Scientist: The target is a PAS domain-containing protein from Minwuia: MSDPLHPETGQPLLSDVNRALRDHWLTLRGEGPGLPSWDAFDPVAVPRLLPYLVVVEVVGDPPVIRYRLVGTFITELAGRDATGRTLDAALYGDRLEAMIWTFRRCAEKAVPLATLGSVHFAEKEWVTAEHIFLPFAWGLNADRAGIVLSGLDVLAGDQRLAGRSRDVELILVWRK

The starting minibinder is: MRRDDEELDEYIEEVVRWLKRFFPDKLEERGLSDEELIEILRKAYKIRDISKREILRYIRERR

This is the structural model for those sequences.
């Protein structure tokens, strides 16, 4: 399950929400080489972004992905509150393996990722969404991020069809 | 638009409940009253955020 990383040729983020999340993550990280601590995340500093958040814990060996919190926009989009559940097929259908892989890769590589593709909450495959995945230091495992902060935004209009399969997920790796 | 103002107030109330549920310690550190928090959220949210909720309702209701 190897996927090439294109840090300097990656597709730009299309969502203003996800760009703001990336910028905030960079601010929290600062100039150092490590991950920002989850304890430094202050939701009152980013009130506009809160509805679009998905925060997961990455626990155990092999890692299990469990929802820590889900923003109000995401709950409304999915039609259910996933807080406290593990990722499973009931919520993601045929995208479950890709979502698990993306969260794990973000945590293990400790680098931001982004994807573009169909929404996998509930039965809304006709909706195109952009996800960003931002790793944070949390917990006892020093070899990976313990929390991944993800943003999910739906794209207005049909901006996703230029020369691509409609179900192709794009992995964008943000590197400095 | 009167309806947009009512929806914004409802949305802000929902976000306040969400913050109290998931970040009670951060709210305590800040020492914010409910009125102060509502004001922060009101200044941050735009009519565009309401419009995204309308798009989301359309998506959710469509099969």
């Amino acid at each position: 399950m190897s996927d090439p990383l294109h840090p300097e040729t990656g597709q730009p983020l299309l969502s203003d929400v996800n760009r703001a999340l990336r910028d905030h993550w960079l601010t929290l990280r600062g100039e150092g080489p490590g991950l920002p601590s989850w304890d430094a995340f202050d939701p009152v500093a980013v009130p506009r972004l809160l509805p679009y958040l998905v925060v997961v814990e990455v626990v155990g060996d092999p890692p299990v992905i469990r929802y820590r919190l889900v923003g109000t926009f995401i709950t409304e989009l999915a039609g259910r509150d996933a807080t406290g559940r593990t990722l499973d097929a009931a919520l993601y259908g045929d995208r479950l393996e890709a979502m698990i892989w993306t969260f794990r890769r973000c945590a293990e590589k400790a680098v931001p990722l982004a994807t573009l593709g169909s929404v996998h909450f509930a039965e809304k495959e006709w909706v195109t969404a952009e996800h960003i995945f931002l790793p944070f230091a949390w917990g006892l495992n020093a070899d990976r991020a313990g929390i991944v902060l993800s943003g999910l935004d739906v794209l207005a209009g049909d901006q996703r069809l230029a020369g691509r399969s409609r179900d192709v997920e794009l992995i964008l790796v943000w590197r400095k | 638009m009167r309806r947009d103002d009512e929806e914004l107030d409802e949305y802000i109330e929902e976000v306040v409940r969400w913050l109290k549920r998931f970040f009670p310690d951060k709210l305590e550190e800040r020492g914010l009253s409910d009125e102060e928090l509502i004001e922060i959220l009101r200044k941050a949210y735009k009519i565009r955020d309401i419009s995204k909720r309308e798009i989301l309702r359309y998506i959710r209701e469509r099969r």

All structures here, and all gains, losses and ties, are computed rather than measured.

Rate Y11F, L19I and F22Y together in the binder: do they help, hurt or make no difference?

Colleague: They hurt predicted binding. Binder Phe11 still rests on target Pro51, and Tyr22 keeps its packing while adding hydrogen bonds to target Asp81 and Thr83. However, Ile19 retains target Leu50 but loses Pro43, and binder Ala44 loses its backbone hydrogen bond to target Arg48. The losses may outweigh the new bonds.

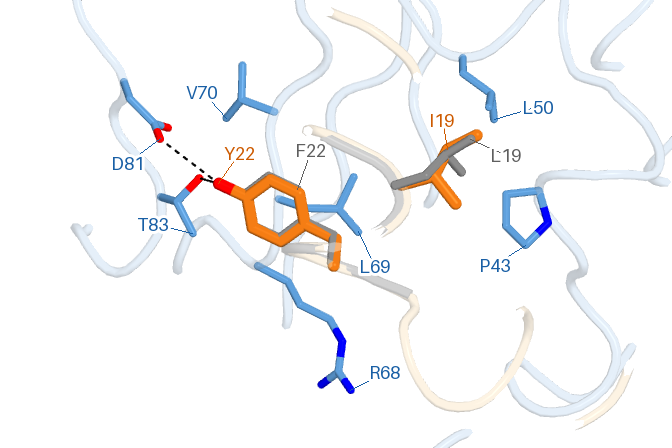
F22Y and L19I near target Pro43, Leu50, Asp81 and Thr83, with old side chains gray, new ones orange and target residues blue. Each close-up shows one of several predicted models, with close polar atoms joined by dashes; the text counts only contacts that most of the models share.

Scientist: How does a design with E14L, K26M and R30W compare with the start in affinity?

Colleague: It is predicted to fall far short, with no reliable bound arrangement. Originally, binder Glu14 touches target Thr72, Lys26 hydrogen-bonds to the backbone of target Asp39, and Arg30 forms a salt bridge with target Asp42. Removing positive side chains beside this acidic stretch is a plausible cause.

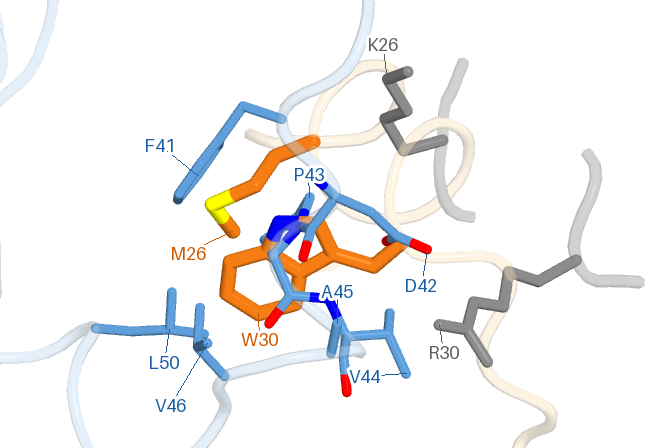
R30W and K26M overlaid on the earlier pose, near target Asp42, Pro43 and Val44.

Scientist: I only have budget for better binders. Does E14F with L19A and I40L qualify?

Colleague: It doesn't; predicted binding drops sharply, and the binder's placement becomes uncertain. In the start, binder Leu19 lies against target Pro43 and Leu50, Ile40 against target Val44, and Glu14 against target Thr72. Alanine probably leaves a gap where leucine sat, though the other replacements may share the blame.

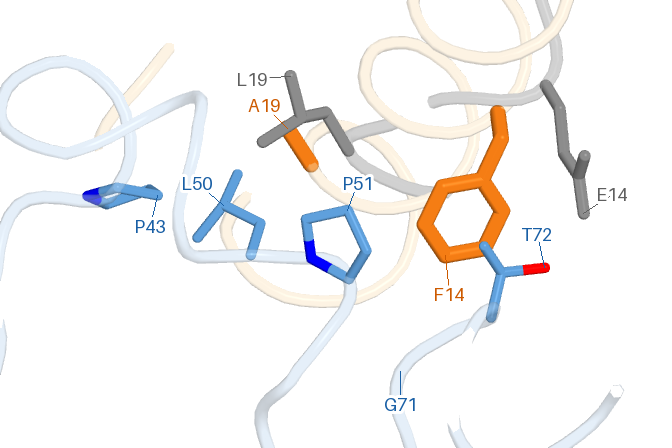
E14F and L19A near target Pro43, Leu50 and Thr72.

Scientist: Do Y11V, L19K and Y45I help, hurt or change nothing?

Colleague: They hurt badly in the prediction, leaving no trustworthy complex. The binder gives up rings that touched target Pro51, Pro47 and Arg48. Its Lys19 would also bring a charge to the nonpolar patch at target Pro43 and Leu50, where shedding water is likely costly.

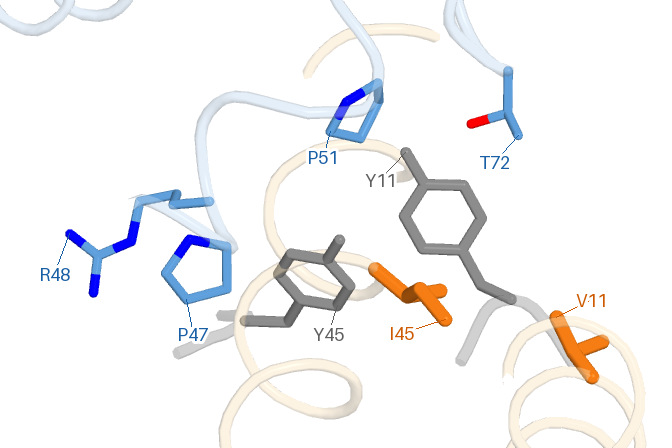
Y45I and Y11V overlaid on the earlier pose, near target Pro47, Arg48 and Pro51.

Scientist: How does I59Y alone compare with the start?

Colleague: Its predicted affinity is a close match. In the binder's fourth helix, Ile59 touches target Val127, and the larger tyrosine also reaches Phe121 and Trp126. That wider reach brings no clear benefit, so the start remains the best design so far.

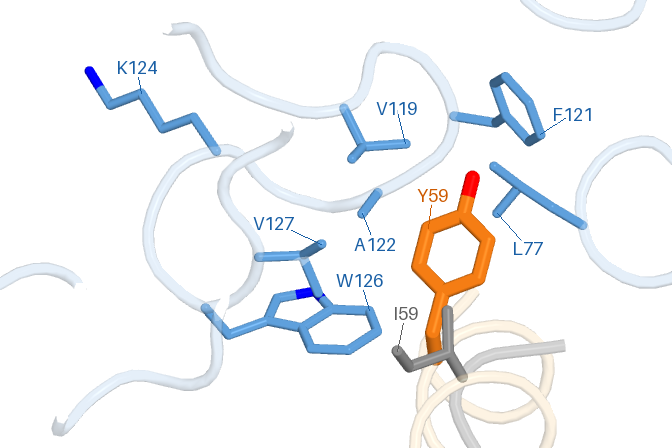
I59Y near target Phe121, Trp126 and Val127.

Scientist: Does a design with E14D, Y45F, L56I and R62G earn a place in the budget?

Colleague: It does; predicted binding goes up. In the binder's loop, Phe45 lacks the hydroxyl for bonding to the backbone of target Pro47 and lies against target Arg48 and Pro51. Ile56 keeps leucine's contacts with target Phe73, Glu76 and Leu77. Asp14 only grazes target Thr72, and Gly62 loses a backbone hydrogen bond to target Lys124, while binder Tyr58 gains packing on Lys124 and Trp126. Better packing may compensate for lost bonds, but no replacement can be credited alone. All four carry forward.

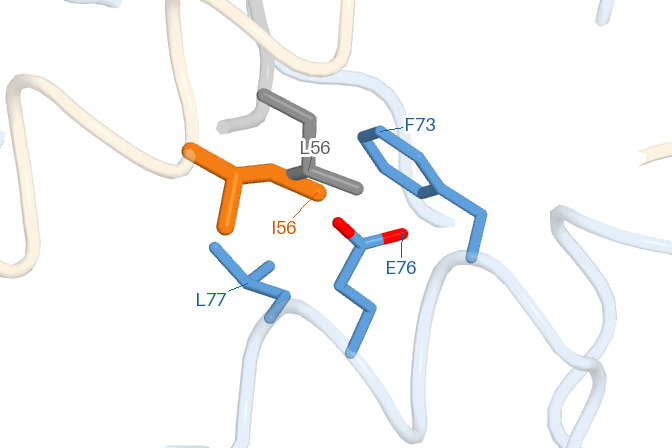
L56I near target Phe73, Glu76 and Leu77.

Scientist: On that background, how do you rate F23Y, A44G, K46E and Y58Q?

Colleague: They hurt predicted binding greatly, and the binder shifts. Its Phe23 nestled among target Trp38, Phe41, Pro43 and Leu69; Tyr23 keeps only Trp38, to which it hydrogen-bonds. The hydroxyl may suit this nonpolar pocket poorly. Binder Gly44 and Glu46 largely let go of target Arg48, Gln58 only brushes target Trp126, and binder Trp18 loses its hold on target Leu50 and its bond to the Val70 backbone.

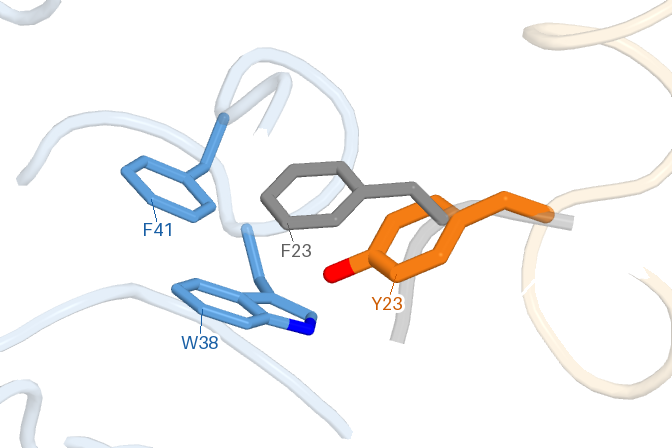
F23Y near target Trp38 and Phe41, with the old binder overlaid on the new pose.

Scientist: How does F22L with D49H and I56V compare with the best design so far?

Colleague: It falls far short in predicted affinity, with no dependable placement. Binder Asp49 had a salt bridge to target Arg48 and a hydrogen bond to Tyr52, which histidine is unlikely to reproduce together. The smaller Leu22 and Val56 may also loosen packing around target Leu69 and Phe73, respectively.

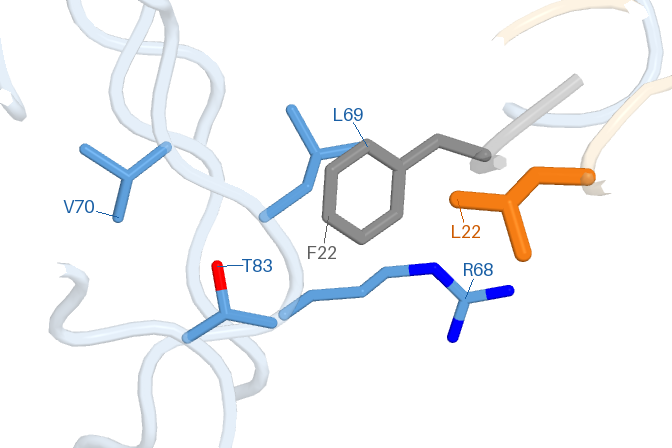
F22L overlaid on the earlier pose, near target Leu69 and Thr83.

Scientist: Is a design with I40V, D49N and I55R worth funding?

Colleague: No; expected binding falls steeply, and the geometry is unresolved. Binder Asn49 lacks the charge that paired with target Arg48, and Val40 shortens a side chain that touched target Pro47. Binder Ile55 scarcely reached target Val154, but a long, charged arginine there could disturb the binder's own packing.

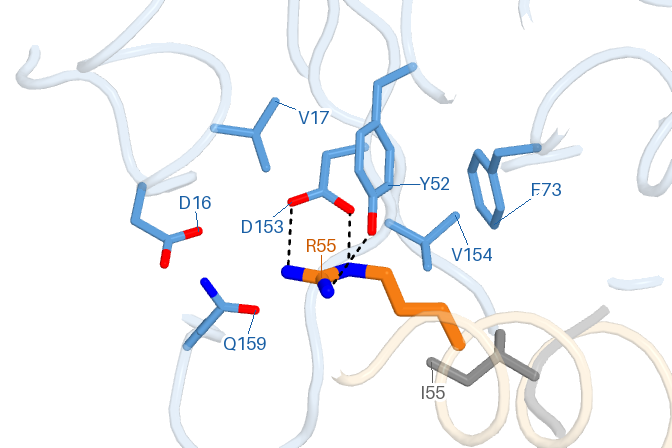
I55R near target Tyr52, Phe73, Asp153 and Val154.

Scientist: Rate F23Y, L32F and R48F: helpful, harmful or neutral?

Colleague: Very harmful, by prediction, and no convincing complex emerges. The binder's own Arg48 sat near the like-charged target Arg48 but also paired with target Asp16, a salt bridge phenylalanine cannot make. Binder Tyr23 again adds a hydroxyl at the nonpolar pocket, and Phe32 adds bulk where leucine met target Val44. Any of these could contribute.

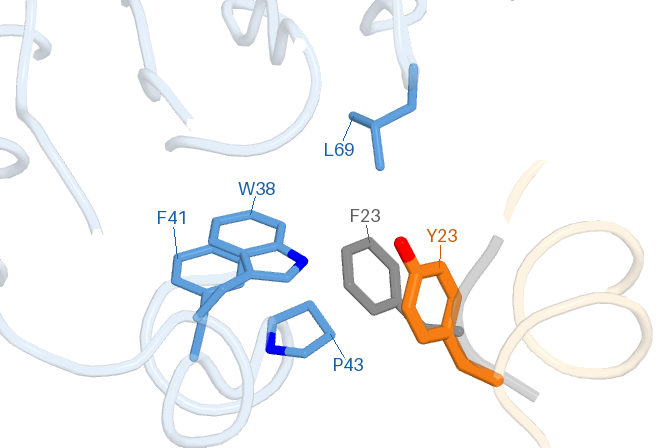
F23Y overlaid on the earlier pose, near target Trp38, Phe41, Pro43 and Leu69.

Scientist: How does D4M measure up against the best design so far?

Colleague: It outperforms it in predicted binding and is kept. Neither aspartate nor methionine at this position in the binder's first helix makes lasting contact with the target, so the contacts don't explain the gain.

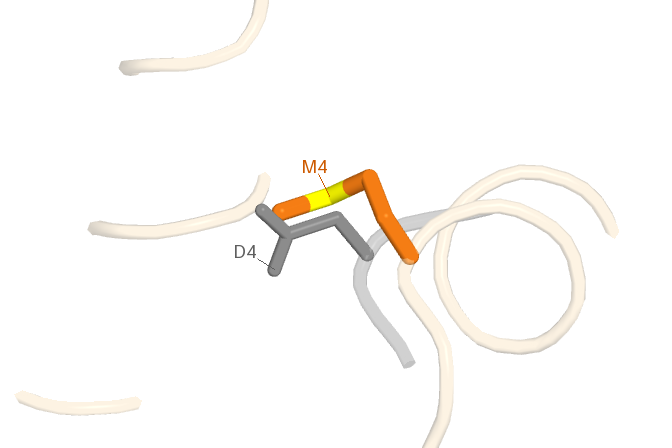
D4M, with no target residue close enough to be drawn.

Scientist: Does adding Y58E qualify for the budget?

Colleague: It doesn't; predicted binding is flat. Binder Tyr58 leans on target Lys124, whereas Glu58 leans on target Trp126, which binder Ile55 now also touches. The exchange seems roughly even, and Tyr58 stays.

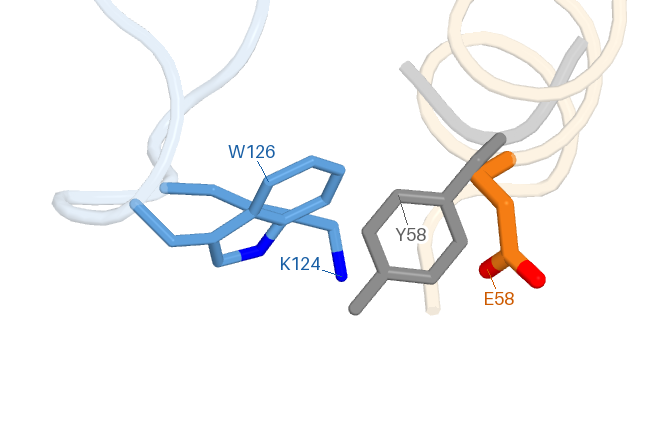
Y58E near target Lys124 and Trp126.

Scientist: Does E28R help, hurt or leave things level?

Colleague: It is predicted to be neutral and is not kept. This position in the binder's second helix has no stable target contact with either side chain, which may be why reversing its charge matters so little.

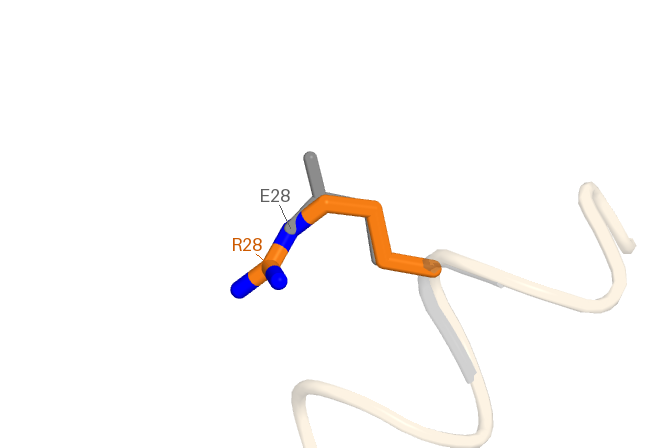
E28R, with no target residue near enough to be shown.

Scientist: Where does a design with V15L, L27E and F45E stand against the best so far?

Colleague: Far below it in predicted affinity, without a credible bound position. Binder Phe45 covered target Arg48 and Pro51, and glutamate offers an opposite charge to the arginine but no ring for packing. Leu15 may crowd the spot where valine met target Leu50, while Glu27 puts a charge where leucine just skimmed target Val44.

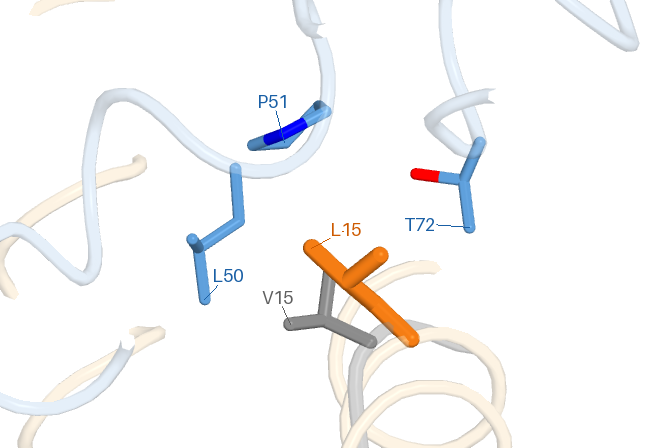
V15L overlaid on the earlier pose, near target Leu50, Pro51 and Thr72.

Scientist: Would Y11L, V15T and I59Y together justify the expense?

Colleague: Yes; modelled binding rises, and all three carry forward. Binder Leu11 meets target Phe73 where tyrosine met Pro51, and Thr15, similar to valine in size, stays on target Leu50. Tyr59 keeps target Val127 and trades Leu77 and Phe121 for Glu125. Binder Lys52 also gains packing on target Tyr52 and a hydrogen bond to the Val154 backbone. I59Y alone was neutral in the start, so the gain may depend on its partners or the changed background.

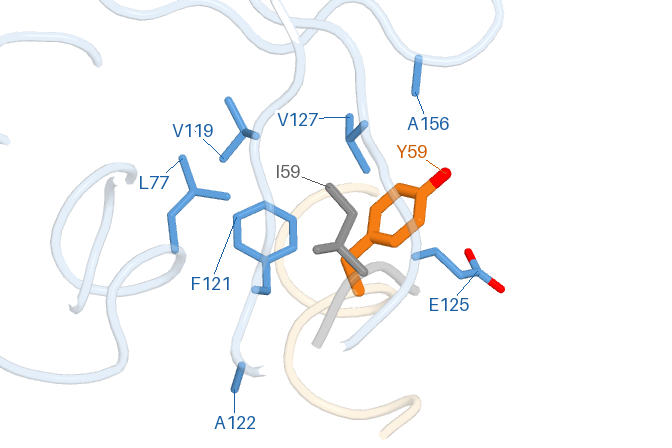
I59Y near target Leu77, Phe121, Glu125 and Val127.

Scientist: What is your rating for L41I, F45D and K46G?

Colleague: They hurt predicted binding severely. Binder Ile41 still touches target Pro47, but Asp45 hardly reaches target Arg48 and leaves Pro51. Gly46 removes a like charge near target Arg48, along with lysine's packing there. Binder Leu11 and Thr15 also lose their contacts, suggesting that the disruption spreads beyond the loop.

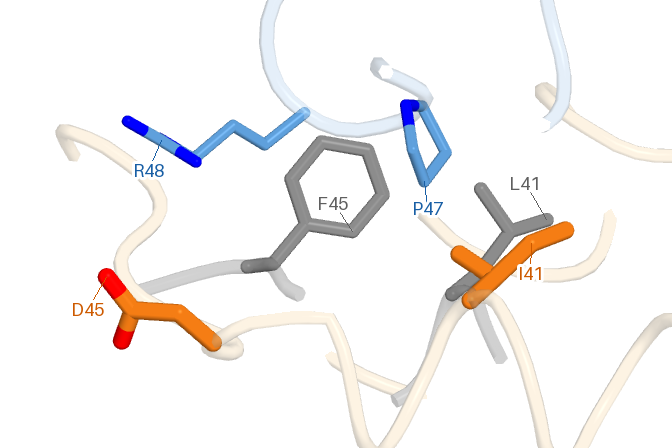
F45D and L41I near target Pro47 and Arg48, with the old binder overlaid on the new pose.

Scientist: How does K26D with F45E and R48K compare with the best design so far?

Colleague: It is predicted to bind far more weakly and cannot be placed with confidence. Binder Lys26 donated hydrogen bonds to the backbone of target Asp39 and Phe41; aspartate cannot, and may be repelled by that acidic region. The binder's Phe45 ring is gone again, and Lys48 may not reproduce arginine's fit against target Asp16.

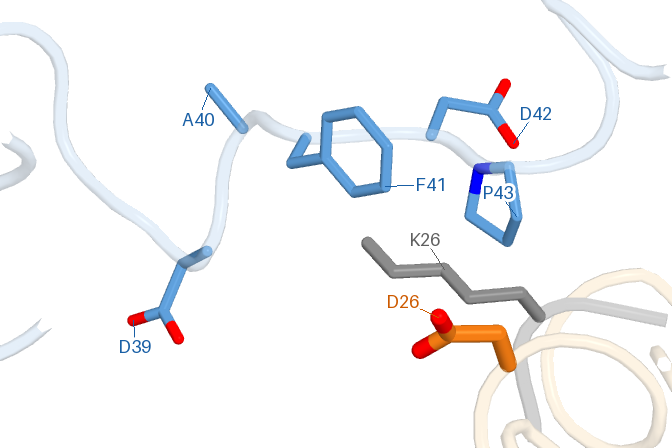
K26D near target Asp39, Phe41, Asp42 and Pro43.

Scientist: Which design is best overall?

Colleague: The one carrying D4M, Y11L, E14D, V15T, Y45F, L56I, I59Y and R62G. It is predicted to bind far better than the start, with a confidently modelled interface. Its sequence is: MRRMDEELDELIEDTVRWLKRFFPDKLEERGLSDEELIEILRKAFKIRDISKREIIRYYREGR

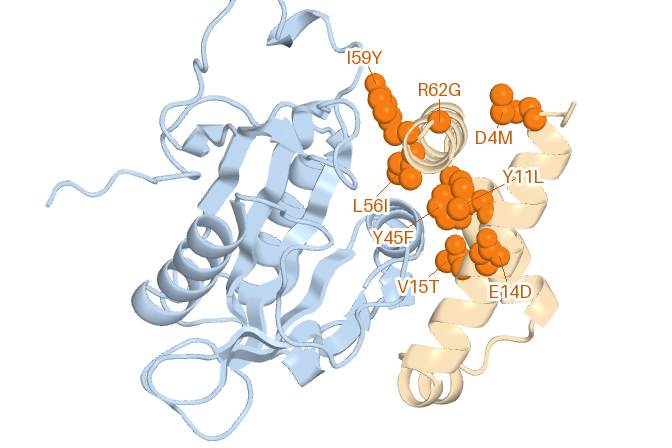
The whole final complex, with the target pale blue, the binder pale orange and side chains that differ from the start as orange spheres.

Scientist: What does this target want from a binder?

Colleague: The predictions favor nonpolar packing by binder Trp18, Leu19, Phe22 and Phe23 across the target surface around Pro43, Leu50 and Leu69. They also favor an aromatic ring at binder position 45 against target Arg48 and Pro51, and aliphatic side chains at binder positions 11 and 56 against target Phe73.

Around that packing, they favor complementary polar groups. Binder Arg21, Arg30, Arg48, Lys52 and Arg57 pair with target Asp81, Asp42, Asp16, Asp153 and Glu76, respectively. Binder Lys26 bonds to the target backbone, and binder Asp49 engages target Arg48 and Tyr52.

Binder positions 28, 58 and 59 tolerate the single replacements tried, and Met4 is favored for reasons the interface doesn't show. The predictions disfavor designs that shrink or charge the binder's Leu19, add a hydroxyl to Phe23, put an acid at position 45, make position 14 large and nonpolar, or remove the charges at 26, 30, 48 or 49. Those warnings all come from combined replacements, so each individual cause remains an inference.